Changes to an antibody Fv designed against a DUF2283 domain-containing protein

Target, a DUF2283 domain-containing protein from Euryarchaeota: MEISYDPKYDVMYIKFSDAKIVDTVEVDEGIIIDYGEHGEIVGIEIINASVRIKPKPLSEITIKIEEQAAP

Starting Fv: VH: EVQLVQSGAEVKKPGASVKVSCKASGYTFTFYSMHWVRQAPGQGLEWIGYIFLRGGLITYARKFQGRVTMTADTSTSTVYMELSSLRSEDTAVYYCARASHNTRGGLDYWGQGTLVTVSS VL: DVQVTQSPSSLSASVGDRVTITCRSSQSIKTFQHNNQLSWYLHKPGKAPQLLIYEVSNRLSGVPDRFSGSGSGTDFTLTISSLQPEDFATYYCQQSILNPRTFGQGTKVEIK

Structure prediction before any mutation:
């Protein structure tokens, strides 16, 4: 999974795979999904990202993986 | 050869509904989105919405939300657009048009158009 | 909604003229993964619209090389380098990334 941000145009991309994109659909204002040929999500694009995410500019990304307790 | 063949012209009264069909051939129907675009007399092109069969997604322009319904029949490779509560300003030529990611959302093939006339 | 404004609304030109049509969106249509999804169409009376250029500058197969497109973000241009008799038509741009997928109001190119 790759997260990219272009500060010039204020767009963020979350890439999940290298599969061929066969359609691109805005599913909500400024939230765009790239679909592969089997209906899988290839990537998510967020335009006007600094406004929509309502935060700070991307200065830090934390990936938190919730662990299940081992038996 | 890609072809989009639309149903014939319709004359409707205000308050009625119209359902226009668009039969596709010459390509894999479910791999492409189908768009509907209209042109009223003396006006420019107006995007109405689209159906993306493979993703199971349907999107309408806000202006038409609540009045338009798009459906598809994969067994006949046909898309339908139904517009309800017709008004005189809905008089227009209605086009279906195909798009794919290969043309980056460009509408590369168009139906011949269907004239819908709304008059009392 | 994103507004898309073409300039001029109409023009008169002679065969052989260089014609420039501009298309401006009310907000940037530049995305990270996809170059600007902006298309240009030709529309003649009694015919369906015809795609000329997609993704700003890519000519569809069979479109003459006198047609070219450029631009980024909010400002886009269609240029016809040497106008031919068959080029007298109405031209539309369309952005196809944001909902609604807005067309410009059209530019009518007429014979002088």
């Amino acid at each position: 999974m790759e997260i990219s941000y272009d500060p010039k145009y204020d767009v963020m991309y979350i890439k999940f795979s290298d599969a061929k994109i066969v359609d691109t659909v805005e599913v909500d204002e400024g939230i765009i999904i790239d679909y592969g040929e089997h209906g899988e999500i290839v990537g998510i694009e967020i335009i006007n990202a600094s406004v929509r995410i309502k935060p700070k500019p991307l200065s830090e990304i934390t990936i938190k993986i919730e662990e299940q307790a081992a038996p | 050869e890609v072809q989009l063949v639309q149903s014939g012209a319709e004359v409707k009264k205000p308050g009625a509904s119209v359902k226009v069909s668009c039969k596709a051939s010459g390509y894999t129907f479910t791999f492409y989105s189908m768009h509907w675009v209209r042109q009223a007399p003396g006006q420019g092109l107006e995007w109405i919405g689209y159906i993306f069969l493979r993703g199971g997604l349907i999107t309408y322009a806000r202006k038409f939300q609540g009045r338009v319904t798009m459906t598809a029949d994969t067994s006949t490779s046909t898309v339908y657009m139904e517009l309800s509560s017709l008004r005189s300003e809905d008089t227009a030529v209605y086009y279906c048009a195909r798009a794919s990611h290969n043309t980056r959302g460009g509408l590369d093939y168009w139906g011949q158009g269907t004239l819908v006339t709304v008059s009392s | 909604d994103v507004q898309v404004t073409q300039s001029p609304s109409s023009l008169s030109a002679s065969v052989g003229d260089r014609v420039t049509i501009t298309c401006r969106s009310s907000q940037s249509i530049k995305t990270f993964q996809h170059n600007n999804q902006l298309s240009w169409y030709l529309h003649k009376p009694g015919k369906a619209p015809q795609l000329l250029i997609y993704e700003v500058s890519n000519r569809l197969s069979g479109v003459p090389d006198r047609f070219s497109g450029s631009g980024s973000g909010t400002d886009f241009t269609l240029t016809i380098s040497s106008l031919q008799p068959e080029d007298f038509a109405t031209y539309y741009c369309q952005q196809s990334i944001l909902n609604p997928r807005t067309f410009g109001q059209g530019t009518k190119v007429e014979i002088k």

The site comprised target strand residues S4–D6, V11–Y13, V22–E26, I32, D34, Y35, E45 and I47, with loop residues Y9, I21, G39 and N48. All structures and outcomes here were computed rather than measured, with each design judged at its predicted interface.

Binder residues are marked VH or VL, and numbering is sequential along each chain rather than by an antibody scheme. Each step altered the template, the best design up to that point. The first template was the starting Fv, which could not be placed reliably on the target.

Step 1. What VL T31Y did to predicted binding, relative to the template, was reduce it. With either threonine or the larger tyrosine at this CDR-L1 position, the binding mode was uncertain, so no contact explained the loss.

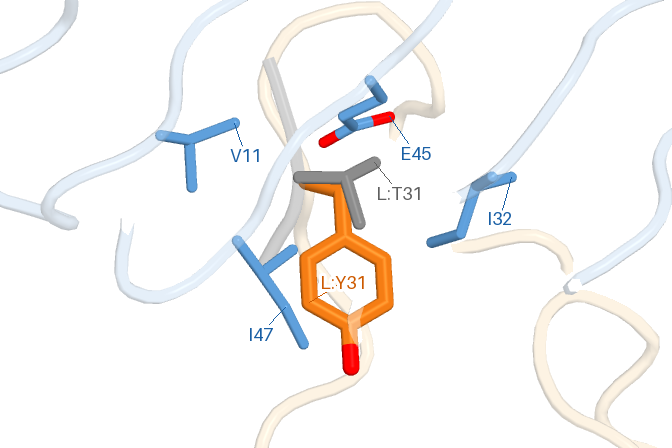
VL T31Y, with the old side chain in gray, the new one in orange, and target V11, I32, E45 and I47 in blue. These views use one predicted model apiece and draw its polar contacts as dashes; a bond that most other predictions lack is treated as absent in the text.

Step 2. When VH G55L and VL I97L were introduced, the modelled complex was tighter. The Fv now adopted a defined orientation, with VH L55 (CDR-H2) against target V22 and Y35, and VL L97 (CDR-L3) against target I32. Both leucines plausibly covered hydrophobic surface, although their contributions could not be separated. Both were carried forward.

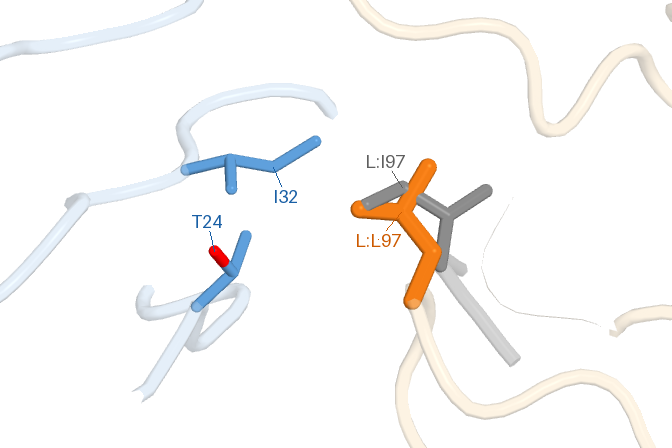
VL I97L beside target T24 and I32.

Step 3. The variant with VL T31N and VL L97N was predicted to bind far worse. VL T31 had rested against target E45 and VL L97 against target I32, but the variant had no dependable placement. A polar amide probably suited the target isoleucine poorly, though either change could have been responsible.

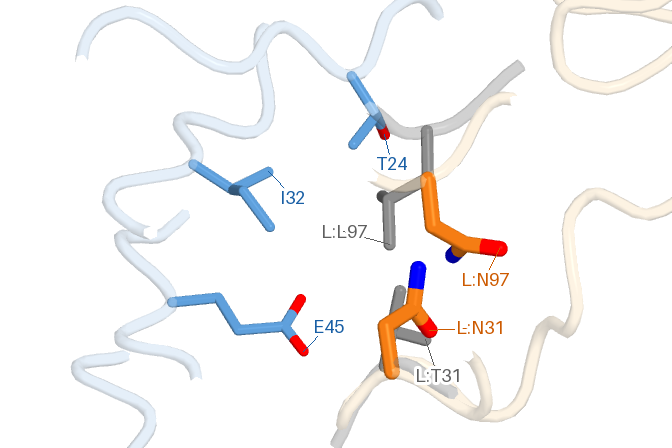
VL L97N and VL T31N with target T24, I32 and E45.

Step 4. Computed binding after VH L55F and VL N99L was weaker. In the template, VH L55 met target V22 and Y35, and VL N99 (CDR-L3) made a backbone hydrogen bond to target E26. The variant's orientation was uncertain, leaving open whether the bulkier ring or a disturbed CDR-L3 was at fault.

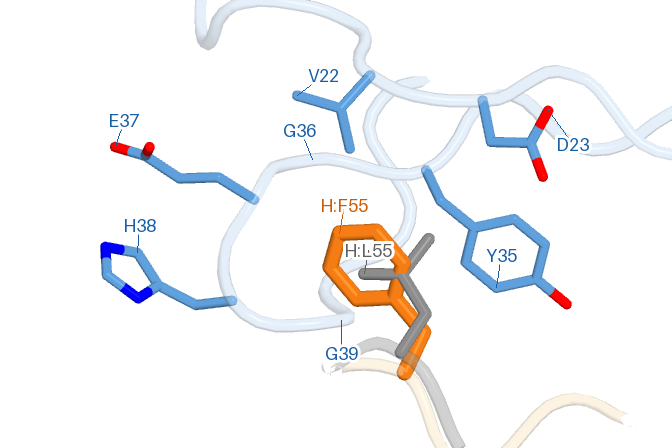
VH L55F, laid onto the template's pose, near target V22, D23 and Y35.

Step 5. VH Y50D and VH L55K were evaluated, and the result was a looser predicted binder than the template. These CDR-H2 changes removed a tyrosine hydrogen-bonded to target D23 and a leucine lying against target V22 and Y35. No reliable pose emerged, but an acid near an acid and a charge on a hydrophobic patch were both plausible costs.

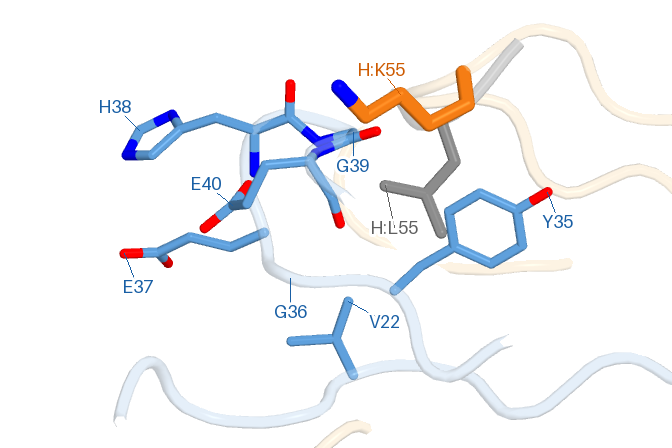
VH L55K, laid onto the template's pose, near target V22, Y35 and E37.

Step 6. VL Q37H did essentially nothing to predicted binding. The CDR-L1 glutamine had only grazed target T24, and histidine found no consistent partner, suggesting a peripheral position. Elsewhere, VH L57 gained contact with target V25 while VL T31 lost it with target E45. The template was unchanged.

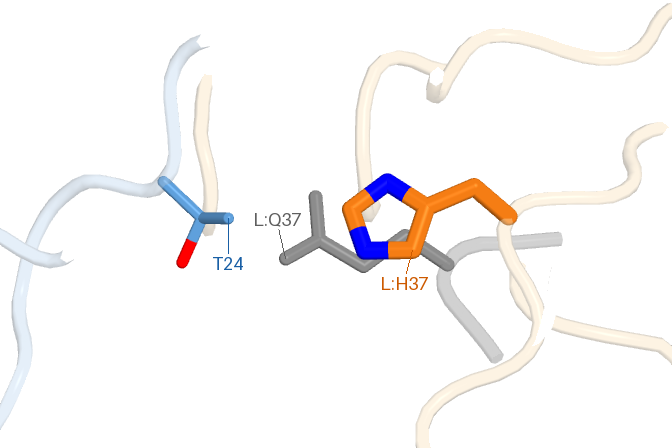
VL Q37H beside target T24.

Step 7. When VL F32Y and VL R101N were introduced, the modelled complex was about as tight as before. In CDR-L1, tyrosine kept phenylalanine's contacts with target S4, D6 and Y13 and the backbone hydrogen bond to target E45, and added target V11. VL H34 also reached target I21, but CDR-L3 lost the hydrogen bond from VL R101 to the target T24 backbone. Gains and losses may have cancelled, and neither change was kept.

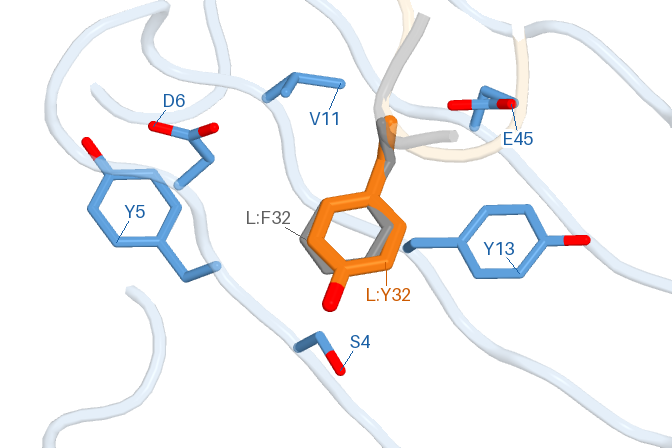
VL F32Y among target S4, D6, V11, Y13 and E45.

Step 8. For the variant with VL T31Y and VL L97Y, the computed interface was worse. Threonine and leucine had touched target E45 and I32, respectively, whereas the variant could not be positioned with confidence. The rings may have been too large for these spaces.

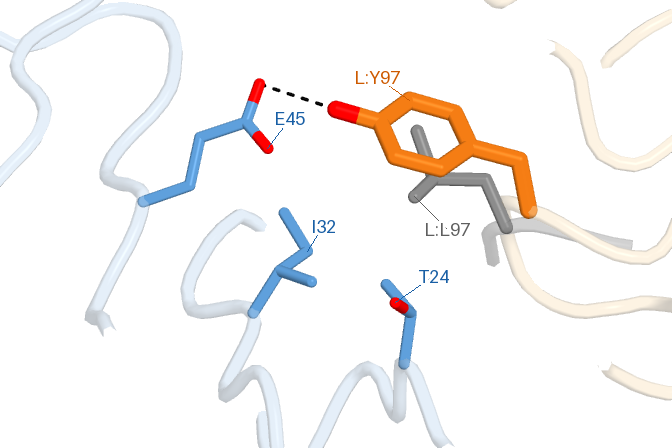
VL L97Y with target T24, I32 and E45.

Step 9. Predicted binding after VH Y50L and VL L98N was weaker. Leucine could not reproduce the side-chain hydrogen bonding available to VH Y50, whose partner was target D23. Asparagine was probably a poor substitute for VL L98 (CDR-L3), which lay across target E26 and I47. Without a settled pose, neither explanation could be confirmed.

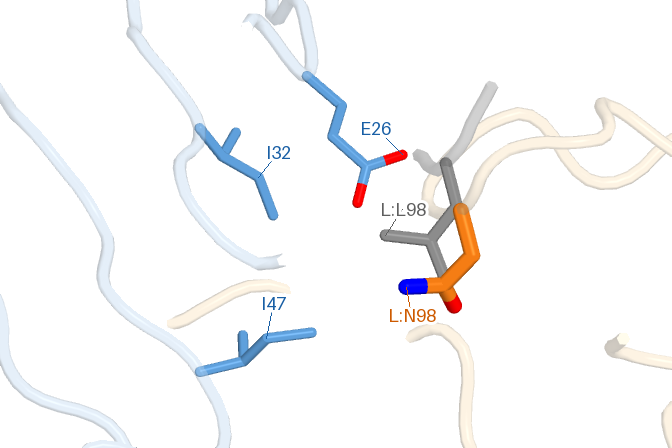
VL L98N with target E26, I32 and I47.

Step 10. The pair evaluated was VH R54E and VH L55F, and the resulting Fv was expected to bind more loosely. VH R54 (CDR-H2) had engaged target E37 through packing, a salt bridge and a hydrogen bond to its backbone, so glutamate probably brought repulsion. The ring replacing leucine beside target V22 and Y35 may also have contributed, and the variant's placement was unresolved.

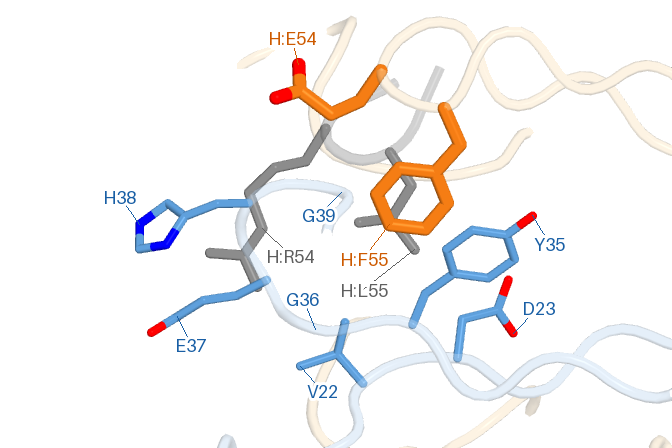
VH L55F and VH R54E near target V22, D23, Y35 and E37.

Step 11. What VH F52L did to predicted binding was improve it greatly. Both side chains at this CDR-H2 position touched target D23, and the gains lay elsewhere: VH R54 reached target V22, VL Q33 target E45, and VL H34 target I21. The smaller leucine may have let both chains seat more closely. It entered the template.

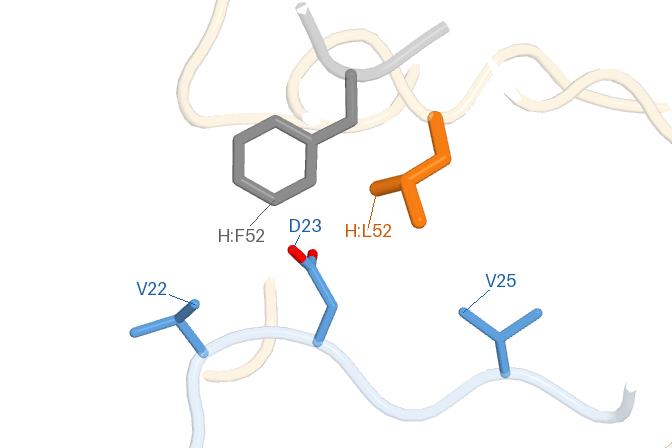
VH F52L with target V22, D23 and V25.

Step 12. When VH L55F and VL Q33R were introduced, the modelled complex was weaker. Phenylalanine kept the contact with target Y35 and added target D23 and G39. In CDR-L1, arginine gained a hydrogen bond to target Y13 and retained the backbone bond to target E45, but lost glutamine's packing against target I21 and E45. The new contacts apparently did not compensate.

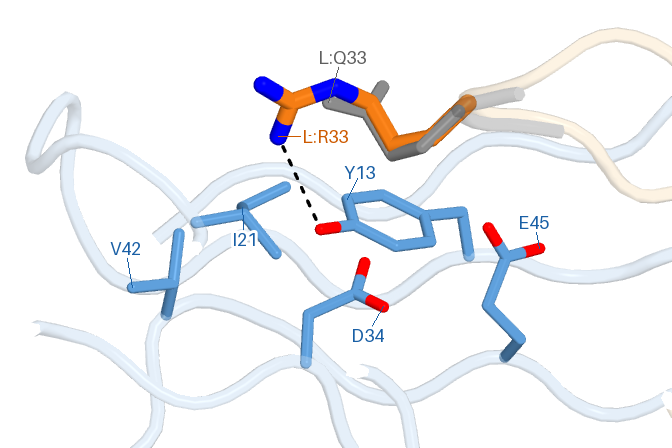
VL Q33R among target Y13, I21, D34 and E45.

Step 13. The variant with VL K30F and VL F32I was predicted to bind better. In CDR-L1, VL F30 covered target D6 as well as lysine's partner, target Y9. VL I32 kept the backbone bond to target E45 and the contacts with target S4, D6, V11 and Y13, adding target Y5 and M12. VL H34 gained packing with target D34, while VL Q33 lost it with target E45. A branched side chain may have fitted the strands more snugly, but neither change was isolated. Both were carried forward.

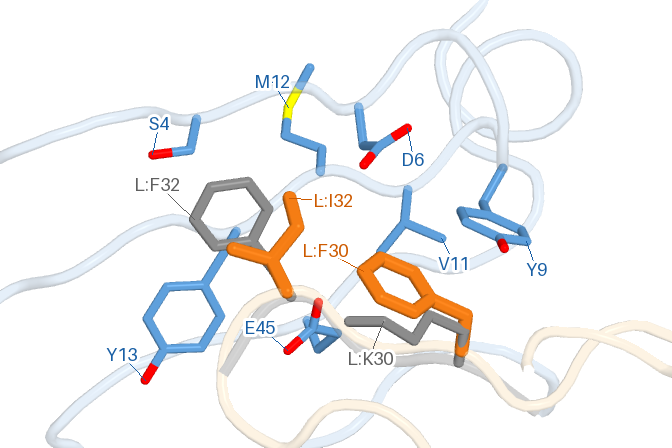
VL F32I and VL K30F with target S4, D6, Y9, V11, M12 and Y13.

Step 14. Computed binding after VH N102E and VL H34R was weaker. VH N102 (CDR-H3) had lacked a steady partner, and glutamate formed a salt bridge with target K20. In CDR-L1, arginine paired with target D34 and E45 but lost histidine's hydrogen bonds to target T24 and D34 and its packing against target I21 and D34. The charge pairs seemed not to repay that loss.

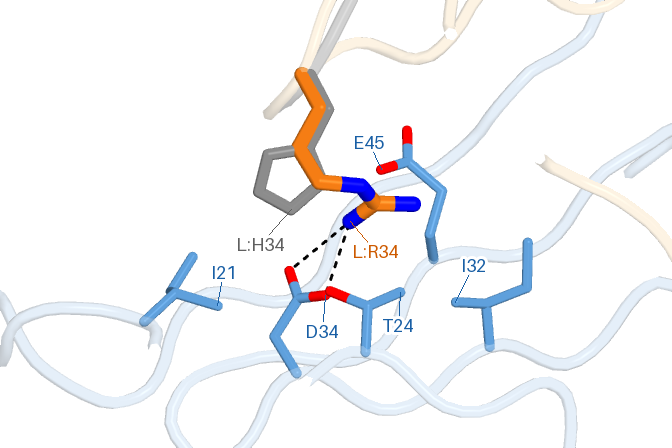
VL H34R with target I21, T24, D34 and E45.

Step 15. VH H101I and VL H34R were evaluated together, giving a far looser predicted binder. In CDR-H3, isoleucine stayed against target V22, exchanged target I21 for K20, and lost the hydrogen bond to target T24. Arginine again formed its salt bridges, but VL Q33 lost its backbone bond to target E45. Removing both histidine bonds to target T24 may have been especially costly.

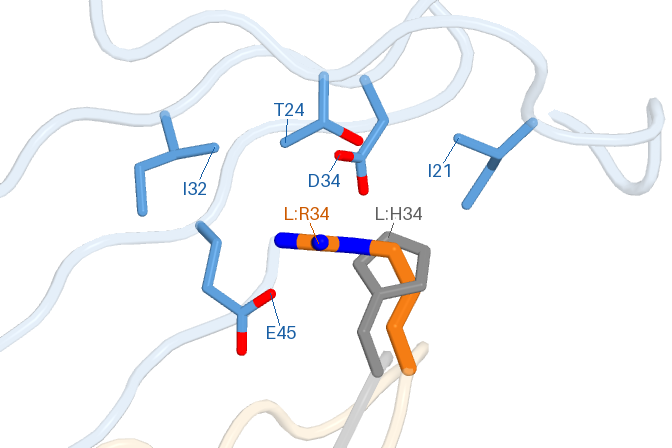
VL H34R among target I21, T24, I32, D34 and E45.

Step 16. What VL H34R alone did to predicted binding was reduce it. Salt bridges with target D34 and E45 again replaced the hydrogen bonds to target T24 and D34, and contact with target I21 disappeared. This isolated the cost of arginine and suggested that histidine's compact fit mattered more than charge.

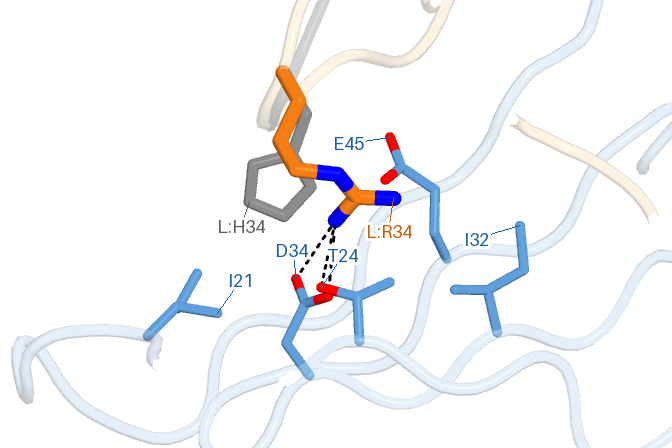
VL H34R beside target I21, T24, D34 and E45.

Step 17. When VH H101I and VH N102E were introduced, the modelled complex was about as tight as the template's. Isoleucine lost the hydrogen bond to target T24 but still covered target I21 and V22, and glutamate made no lasting contact. That bond appeared dispensable while VL H34 was present. Neither change was kept.

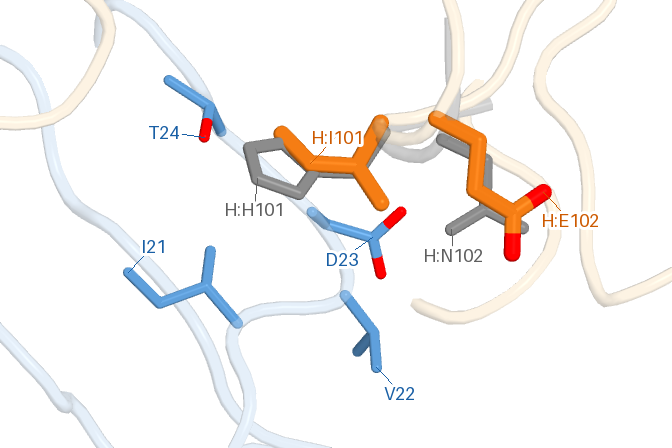
VH H101I and VH N102E near target I21, V22, D23 and T24.

The best design came from step 13 and carried VH F52L, VH G55L, VL K30F, VL F32I and VL I97L. It was predicted to bind far better than the starting Fv, with moderate confidence in its interface.

Final Fv: VH: EVQLVQSGAEVKKPGASVKVSCKASGYTFTFYSMHWVRQAPGQGLEWIGYILLRLGLITYARKFQGRVTMTADTSTSTVYMELSSLRSEDTAVYYCARASHNTRGGLDYWGQGTLVTVSS VL: DVQVTQSPSSLSASVGDRVTITCRSSQSIFTIQHNNQLSWYLHKPGKAPQLLIYEVSNRLSGVPDRFSGSGSGTDFTLTISSLQPEDFATYYCQQSLLNPRTFGQGTKVEIK

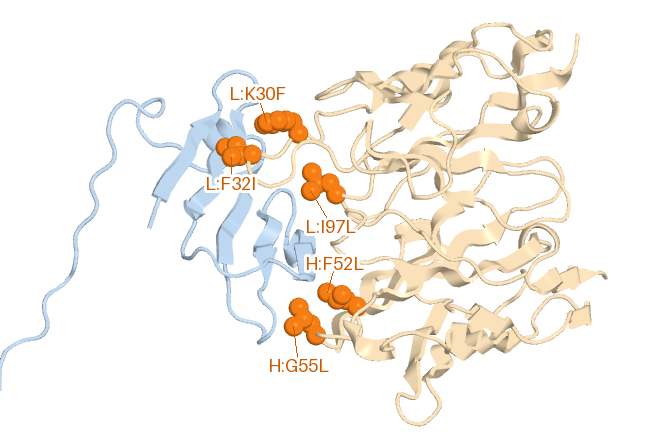
The final complex, with the target in pale blue, the binder in pale orange and side chains that differ from the start as orange spheres.

The predictions favored a binder that met this acid-rich site with close packing and well-placed hydrogen bonds. CDR-L1 carried much of the interface. Aromatic VL F30 over target D6 and Y9 was favored jointly with branched VL I32 against the target strands. VL I32 and VL Q33 made backbone bonds to target E45, and the compact polar ring of VL H34 bridged target T24 and D34.

Elsewhere, the preferred design used medium-sized hydrophobic side chains: VH L52 at target D23, which gave the clearest single gain, VH L55 at target Y35, VH L57 at target V25, VL L97 at target I32, and VL L98 at target E26 and I47. VH R54 ended in a salt bridge with target D23, VL N99 made a backbone bond to target E26, and VH H101 covered target I21 and V22, a role isoleucine could apparently fill.

The predictions argued most directly against phenylalanine at VH 52, tyrosine at VL 31 and arginine at VL 34, despite the latter's salt bridges. On the weaker evidence of paired changes, they also disfavored replacing the interface leucines with polar or aromatic residues, reversing the charge of VH R54, or giving up VH Y50 or VL Q33.